The target is a TolC family protein from a Synergistaceae bacterium.

Target sequence: MNAGDEFFPSGNEEMVLSLMARWTIFDSGEVSAKTKQAKAQARELIHFIEDMKNTVKMEVTQAELNLKSAQSRFDVAERQVAESEEDYRIAVRRYEEQVGTNLDMLDARLALTSSRTEEVDARYDICIAEANLLYSLGY

Starting binder: SDEEIKQIKKYEKFKKSFLAELIKYREKTKEKIKELEEIKKEANEEQREEIEDILKRKKSRLKSIEKQIEKLEKQ

The two are predicted to dock like this:
């Protein structure tokens, strides 16, 4: 997979992976004292690479959860805007029918503007979470 | 070299798209600040305090976004 190189943030990880592949090929069928030490060094490199992979996976998982959270908050904000829009519409109608006050309309207008502001912030938070996810993947 | 060029193009496309979203967010935030200032003129004292708290947070956020946009435009 060509994407594997992008998973590792530097060329040193690519070199280590290449060395591991060559070492694995040499390990086939040979048993000697020199080869025993070389096998031990290969195992250490494999464990090091696995630890790095786990660290990156943890960072990607956190970024994915943050994105999911941001999407959920946007969904909530969207519904709040729709509710506030309806509340404002009702307040305007009641004022026009002389059964509501100008203060009631102003309260509803403030609630609507506030909810739209939160929706804008939530949309932006998705953009940030997407950028952070791409960064954790090495983009 | 061909790999490096692909990575540079991918980064530039992402930066351009992200900068566009930041600019859009900046303008929408300015619009909401303007609406809140208009509502404040008609507000009673209790409503005015609520609006001023919101405005303070939004103006601070706007300043932060403007710095980010400026930073990206210089790159």
């Amino acid at each position: 997979m060509n994407a594997g190189d992008e998973f590792f943030p530097s060329g040193n990880e690519e070199m280590v992976l290449s060395l591991m592949a060559r070492w694995t090929i040499f390990d086939s069928g040979e048993v000697s004292a020199k080869t025993k030490q070389a096998k031990a060094q290969a195992r250490e490199l494999i464990h090091f690479i696995e630890d790095m992979k786990n660290t990156v996976k943890m960072e990607v998982t956190q970024a994915e959860l943050n994105l999911k959270s941001a999407q959920s908050r946007f969904d909530v904000a969207e519904r709040q805007v729709a509710e506030s829009e309806e509340d404002y519409r009702i307040a305007v109608r009641r004022y026009e029918e002389q059964v509501g006050t100008n203060l009631d309309m102003l309260d509803a207008r403030l609630a609507l503007t506030s909810s739209r502001t939160e929706e804008v912030d939530a949309r932006y938070d998705i953009c940030i979470a997407e950028a952070n996810l791409l960064y954790s993947l090495g983009y | 070299s061909d790999e490096e060029i692909k990575q540079i193009k991918k980064y530039e496309k992402f930066k351009k798209s992200f900068l566009a979203e930041l600019i859009k967010y900046r303008e929408k935030t300015k619009e909401k600040i303007k609406e809140l200032e208009e509502i404040k003129k008609e507000a009673n004292e209790e409503q005015r305090e609520e609006i001023e708290d919101i405005l303070k947070r939004k103006k601070s956020r706007l300043k932060s976004i403007e710095k980010q946009i400026e930073k990206l435009e210089k790159q």

Every structure and every effect on binding described here is a computed prediction, not a measurement.

## Variant 1

Q: Should a binder with Q7K, E35K and I51K bind worse than the starting design?

A: Yes, far worse, by prediction. Originally, the binder's I51 packs against the target's L110, E35 grazes the target's T113, and Q7 has no steady partner. The variant cannot be placed confidently, so its contacts are unknown. A charge beside a leucine is a plausible liability, but no single replacement can be blamed. The start remains the working design.

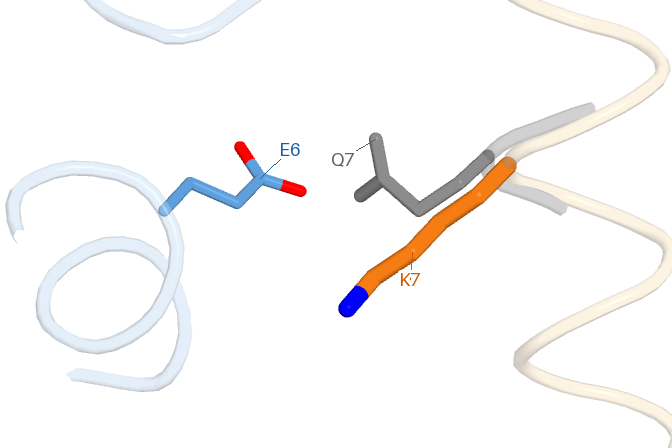
Q7K near the target's E6, overlaid on the earlier pose, with the old side chain gray, the new one orange and target residues blue. Here and below, any dashes link polar atoms that lie close in one sampled model; only those that persist from model to model count as bonds in the text.

## Variant 2

Q: Would ordering Q7H, N44L and Q47D give me a better binder?

A: No, the prediction is a far worse one, again without a reliable pose. In the working design, Q47 hydrogen-bonds to the target's D107, and the loop residue N44 brushes its L103. Aspartate at 47 would set one negative charge against another, which may contribute. All three replacements are dropped.

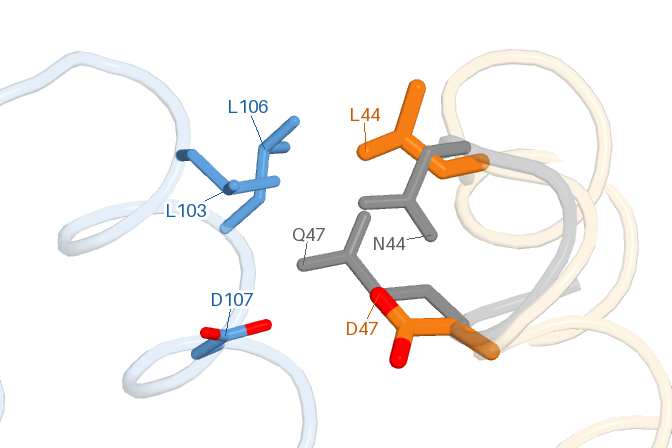
Q47D and N44L with the target's L103, L106 and D107.

## Variant 3

Q: How would binding shift if the binder took on K32L?

A: It is predicted to strengthen greatly. K32, in the first helix, rests on the target's T117 alone, while leucine reaches R116, T117 and V120. It probably helps by covering nonpolar surface and removing a positive charge near R116. The binder's Q68 also gains a hydrogen bond to the target's Y124. K32L enters the working design.

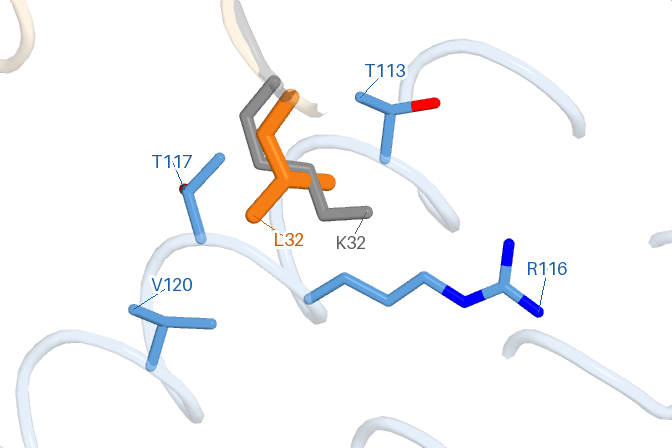
K32L with the target's T113, R116, T117 and V120.

## Variant 4

Q: Should F18L with K28L bind worse than the working design?

A: No, it is expected to bind better. F18 packs against the target's C127, I128 and A131, whereas the smaller leucine only skims C127 and A131. L28 keeps the lysine's contact with the target's V120, a natural partner for a nonpolar side chain.

Elsewhere, the binder's Y25 gains the target's C127 and K58 forms a salt bridge with its E118, while Q68 loses its hydrogen bond. The credit cannot be divided, and both replacements are kept.

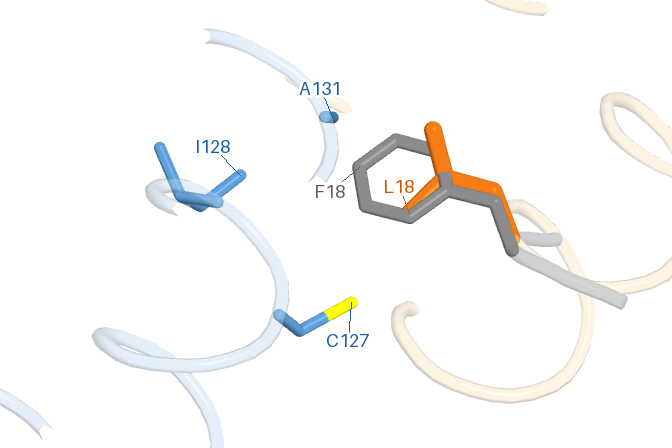
F18L with the target's C127, I128 and A131.

## Variant 5

Q: Would F14Y, E42I and A43F be an upgrade?

A: No, the computed binding is worse. Y14 retains packing on the target's A131 and L134 and adds a hydrogen bond to the A131 backbone. I42 stays on the target's L106, and F43 packs on L106 and L110, where alanine only grazed L106.

However, the binder's I39 loses L106, and Q47 loses its bond to the target's D107. The bulky loop residue may be crowding its neighbours. None is kept.

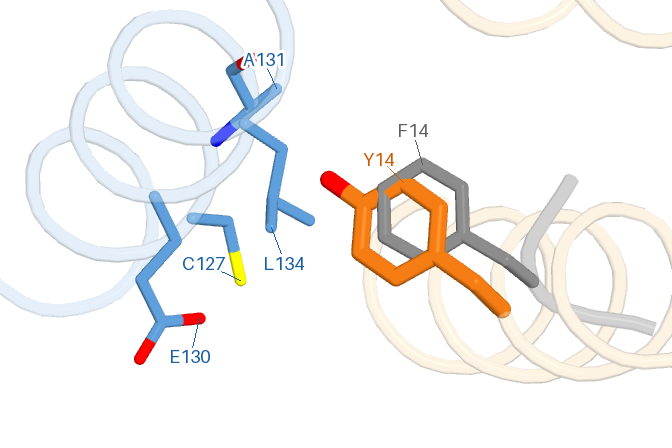
F14Y with the target's C127, E130, A131 and L134.

## Variant 6

Q: What would I5S, Y11H and E21R do to binding?

A: They should strengthen it, by prediction. E21 only brushes the target's C127, but arginine packs against it and forms a salt bridge with the target's E130. That charge pairing is the likeliest explanation, though it is not tested alone. Position 5 has no steady contact either way, and H11 newly grazes the target's Y139.

The binder's Q68 gains packing on the target's Y124, while L32 loses V120. All three replacements join the working design.

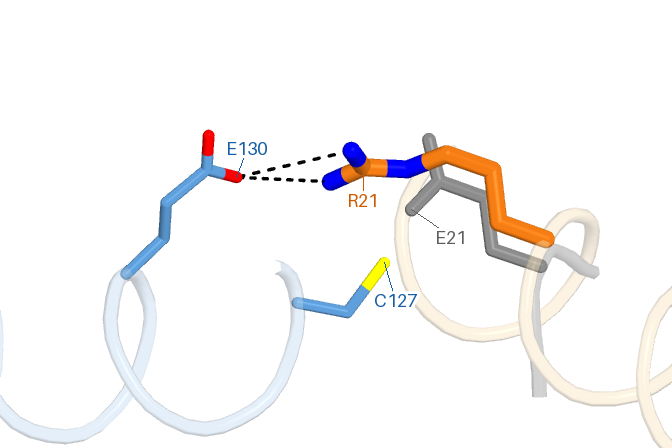
E21R with the target's C127 and E130.

## Variant 7

Q: Should Q7H with K58M weaken binding?

A: No, predicted binding is about the same. Either residue at 7 just grazes the target's Y139. In the second helix, M58 keeps the lysine's packing on the target's T117 but cannot form its salt bridges to E118 and D121. New packing by the binder's L32, Q47 and I54 may compensate. The working design stands.

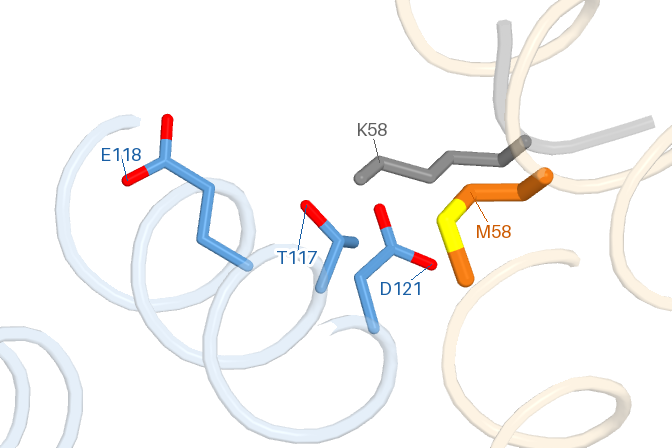
K58M with the target's T117, E118 and D121.

## Variant 8

Q: Would ordering E38I and E50N get me a better binder?

A: No, an equivalent one is predicted. Before and after, position 38 lightly touches the target's R109, and position 50 its L110. Such marginal contacts probably offer little to gain or lose. Neither is adopted.

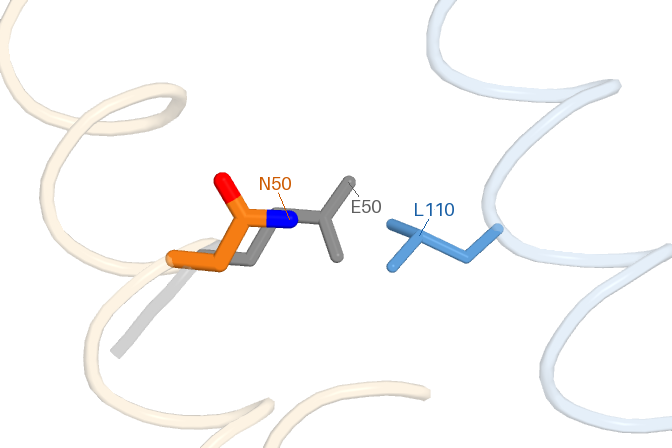
E50N beside the target's L110.

## Variant 9

Q: How would binding respond to K58M alone?

A: It is not expected to shift appreciably. Methionine again holds the target's T117 and gives up both salt bridges, while the binder's R57 gains a hydrogen bond to T117. The bridges therefore look dispensable, perhaps because water competes for these charges. K58 stays.

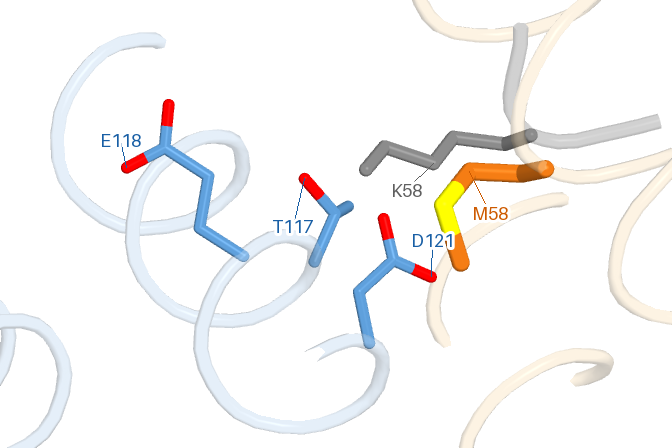
K58M with the target's T117, E118 and D121.

## Variant 10

Q: Should K10R bind worse than the working design?

A: No, it is modelled as about equal. Neither side chain contacts the target steadily, and the positive charge is conserved. K10 stays.

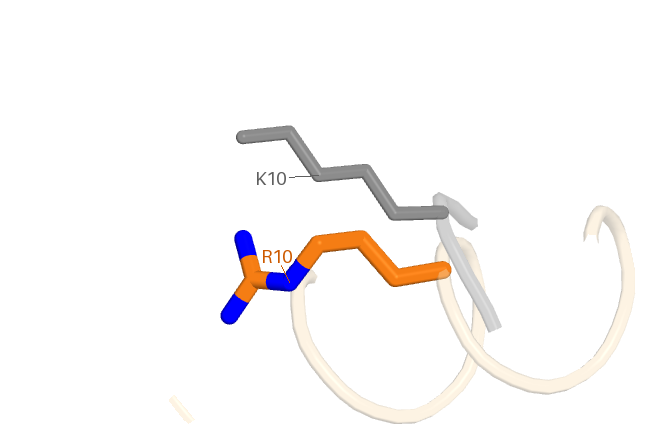
K10R, with no target residue close enough to draw.

## Variant 11

Q: Would combining Q7H, K10R and K58M give me a better binder?

A: No, the prediction is level. H7 skims the target's G138 and Y139, R10 has no steady partner, and M58 keeps T117 without the salt bridges. Replacements that made little difference earlier make little together, and none is kept.

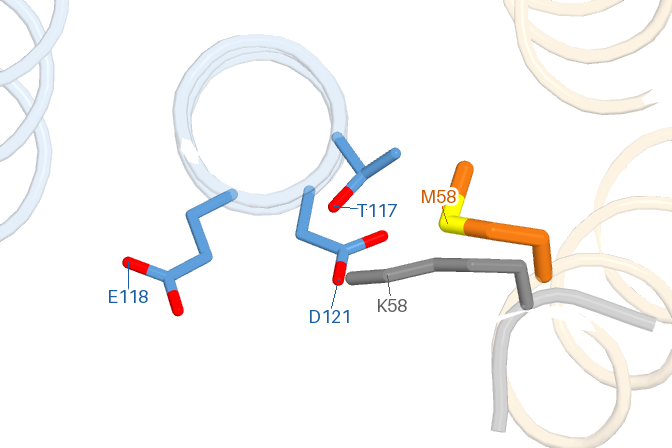
K58M with the target's T117, E118 and D121.

## Variant 12

Q: How would binding move with Q47V, I54L and S64E?

A: It is predicted to hold steady. V47 gives up the hydrogen bond to the target's D107, while L54 turns a light touch on its S114 into packing. E64 preserves the serine's hydrogen bond to the target's Y124 and also packs against it.

The D107 bond thus seems replaceable, so its loss alone is unlikely to explain variant 2. The working design is unchanged.

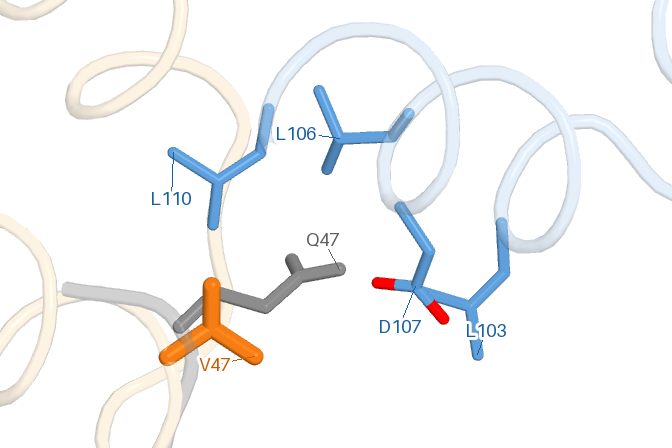
Q47V with the target's L103, L106, D107 and L110.

## Variant 13

Q: Should Y25F with I65Y bind less well?

A: No, computed binding is about the same. F25 keeps the tyrosine's packing on the target's V120, R123, Y124 and C127, suggesting that the ring matters more than the hydroxyl. Y65 still packs on Y124 and adds a hydrogen bond to the target's D121, but the binder's R61 and S64 lose their contacts with Y124. Neither replacement is adopted.

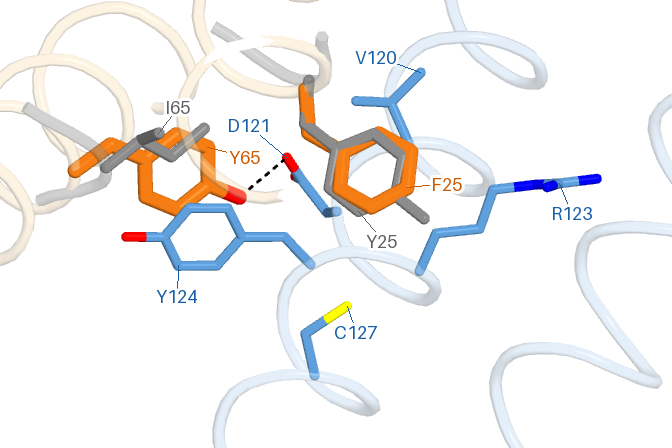
Y25F and I65Y with the target's V120, D121, R123, Y124 and C127.

## Variant 14

Q: Would Y25F, E38D and A43G be a better order?

A: No, they are predicted to be equivalent. F25 holds the target's R123, Y124 and C127 but loses V120, which the binder's L32 picks up. D38 and G43 graze the target's R109 and L106, respectively, as their predecessors do. The working design stands.

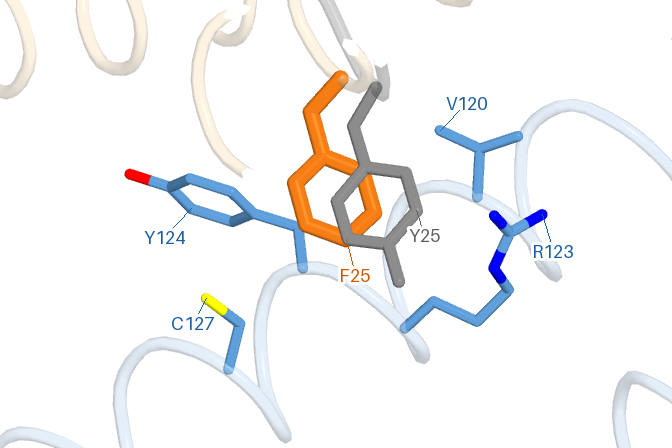
Y25F with the target's V120, R123, Y124 and C127.

## Variant 15

Q: How would binding change with L18T and E38I?

A: Little change is expected. Threonine loosens the leucine's packing on the target's C127, but the binder's L22 moves in, possibly compensating. I38 loses the faint contact with the target's R109. Neither is carried forward.

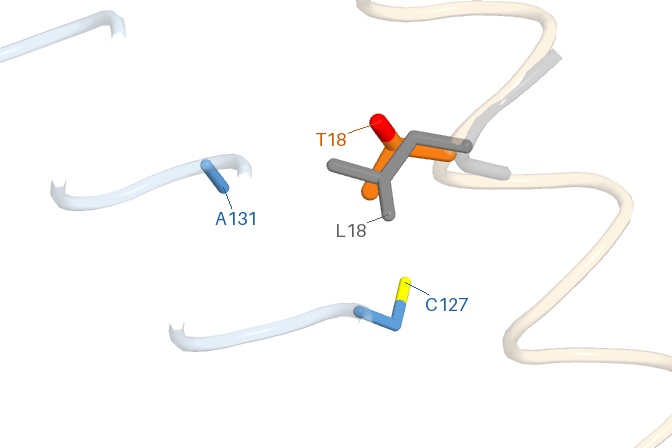
L18T with the target's C127 and A131.

## Variant 16

Q: Should L22I with L32Y bind worse than the working design?

A: No, about the same, by prediction. I22 keeps the contact with the target's Y124. Y32 adds the target's T113 and V120 to the leucine's R116 and T117, yet the binder's R61, S64 and Q68 all lose contact with Y124. Position 32 appears to accept an aromatic ring, with no net gain in this pairing. Both are set aside.

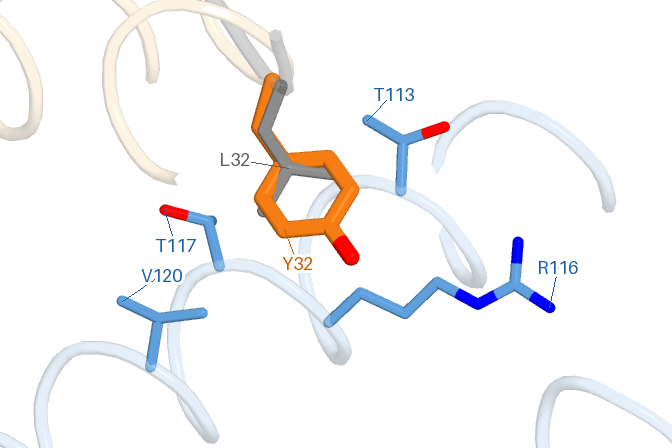
L32Y with the target's T113, R116, T117 and V120.

## What the target wants

The best design is variant 6, carrying I5S, Y11H, F18L, E21R, K28L and K32L. It is predicted to bind far better than the start, with a confidently modelled interface.

Final binder: SDEESKQIKKHEKFKKSLLARLIKYRELTKELIKELEEIKKEANEEQREEIEDILKRKKSRLKSIEKQIEKLEKQ

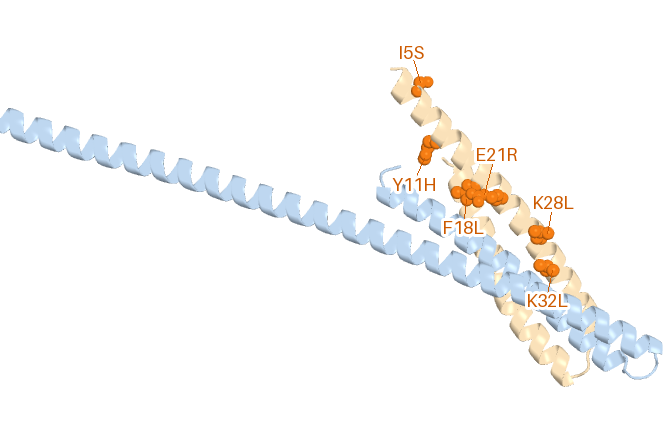
The final complex, with the target pale blue, the binder pale orange and side chains that differ from the start as orange spheres.

The predictions favor nonpolar coverage along the target's helical face. The clearest case is binder position 32, where leucine beats lysine against the target's R116 and T117. The favored design also has leucine at 28 over V120, an aromatic ring at 25 across V120, R123, Y124 and C127, and arginine at 21 opposite E130. Position 18 does not appear to need a large ring.

At one end, the binder's I39 and I51 cover the target's L110, and at the other, F14 meets L134. Between them, the binder's L22, R61, S64, I65 and Q68 gather around the target's Y124, with R61 also pairing with D121 and D125. Several of these are never replaced, so their importance is inferred from structure alone.

The predictions are largely indifferent to the salt bridges at 58 and to the replacements tried at 10, 38 and 50. They suggest avoiding lysine at 51, an acid at 47 and a bulky residue at 43, although each appears only alongside other replacements.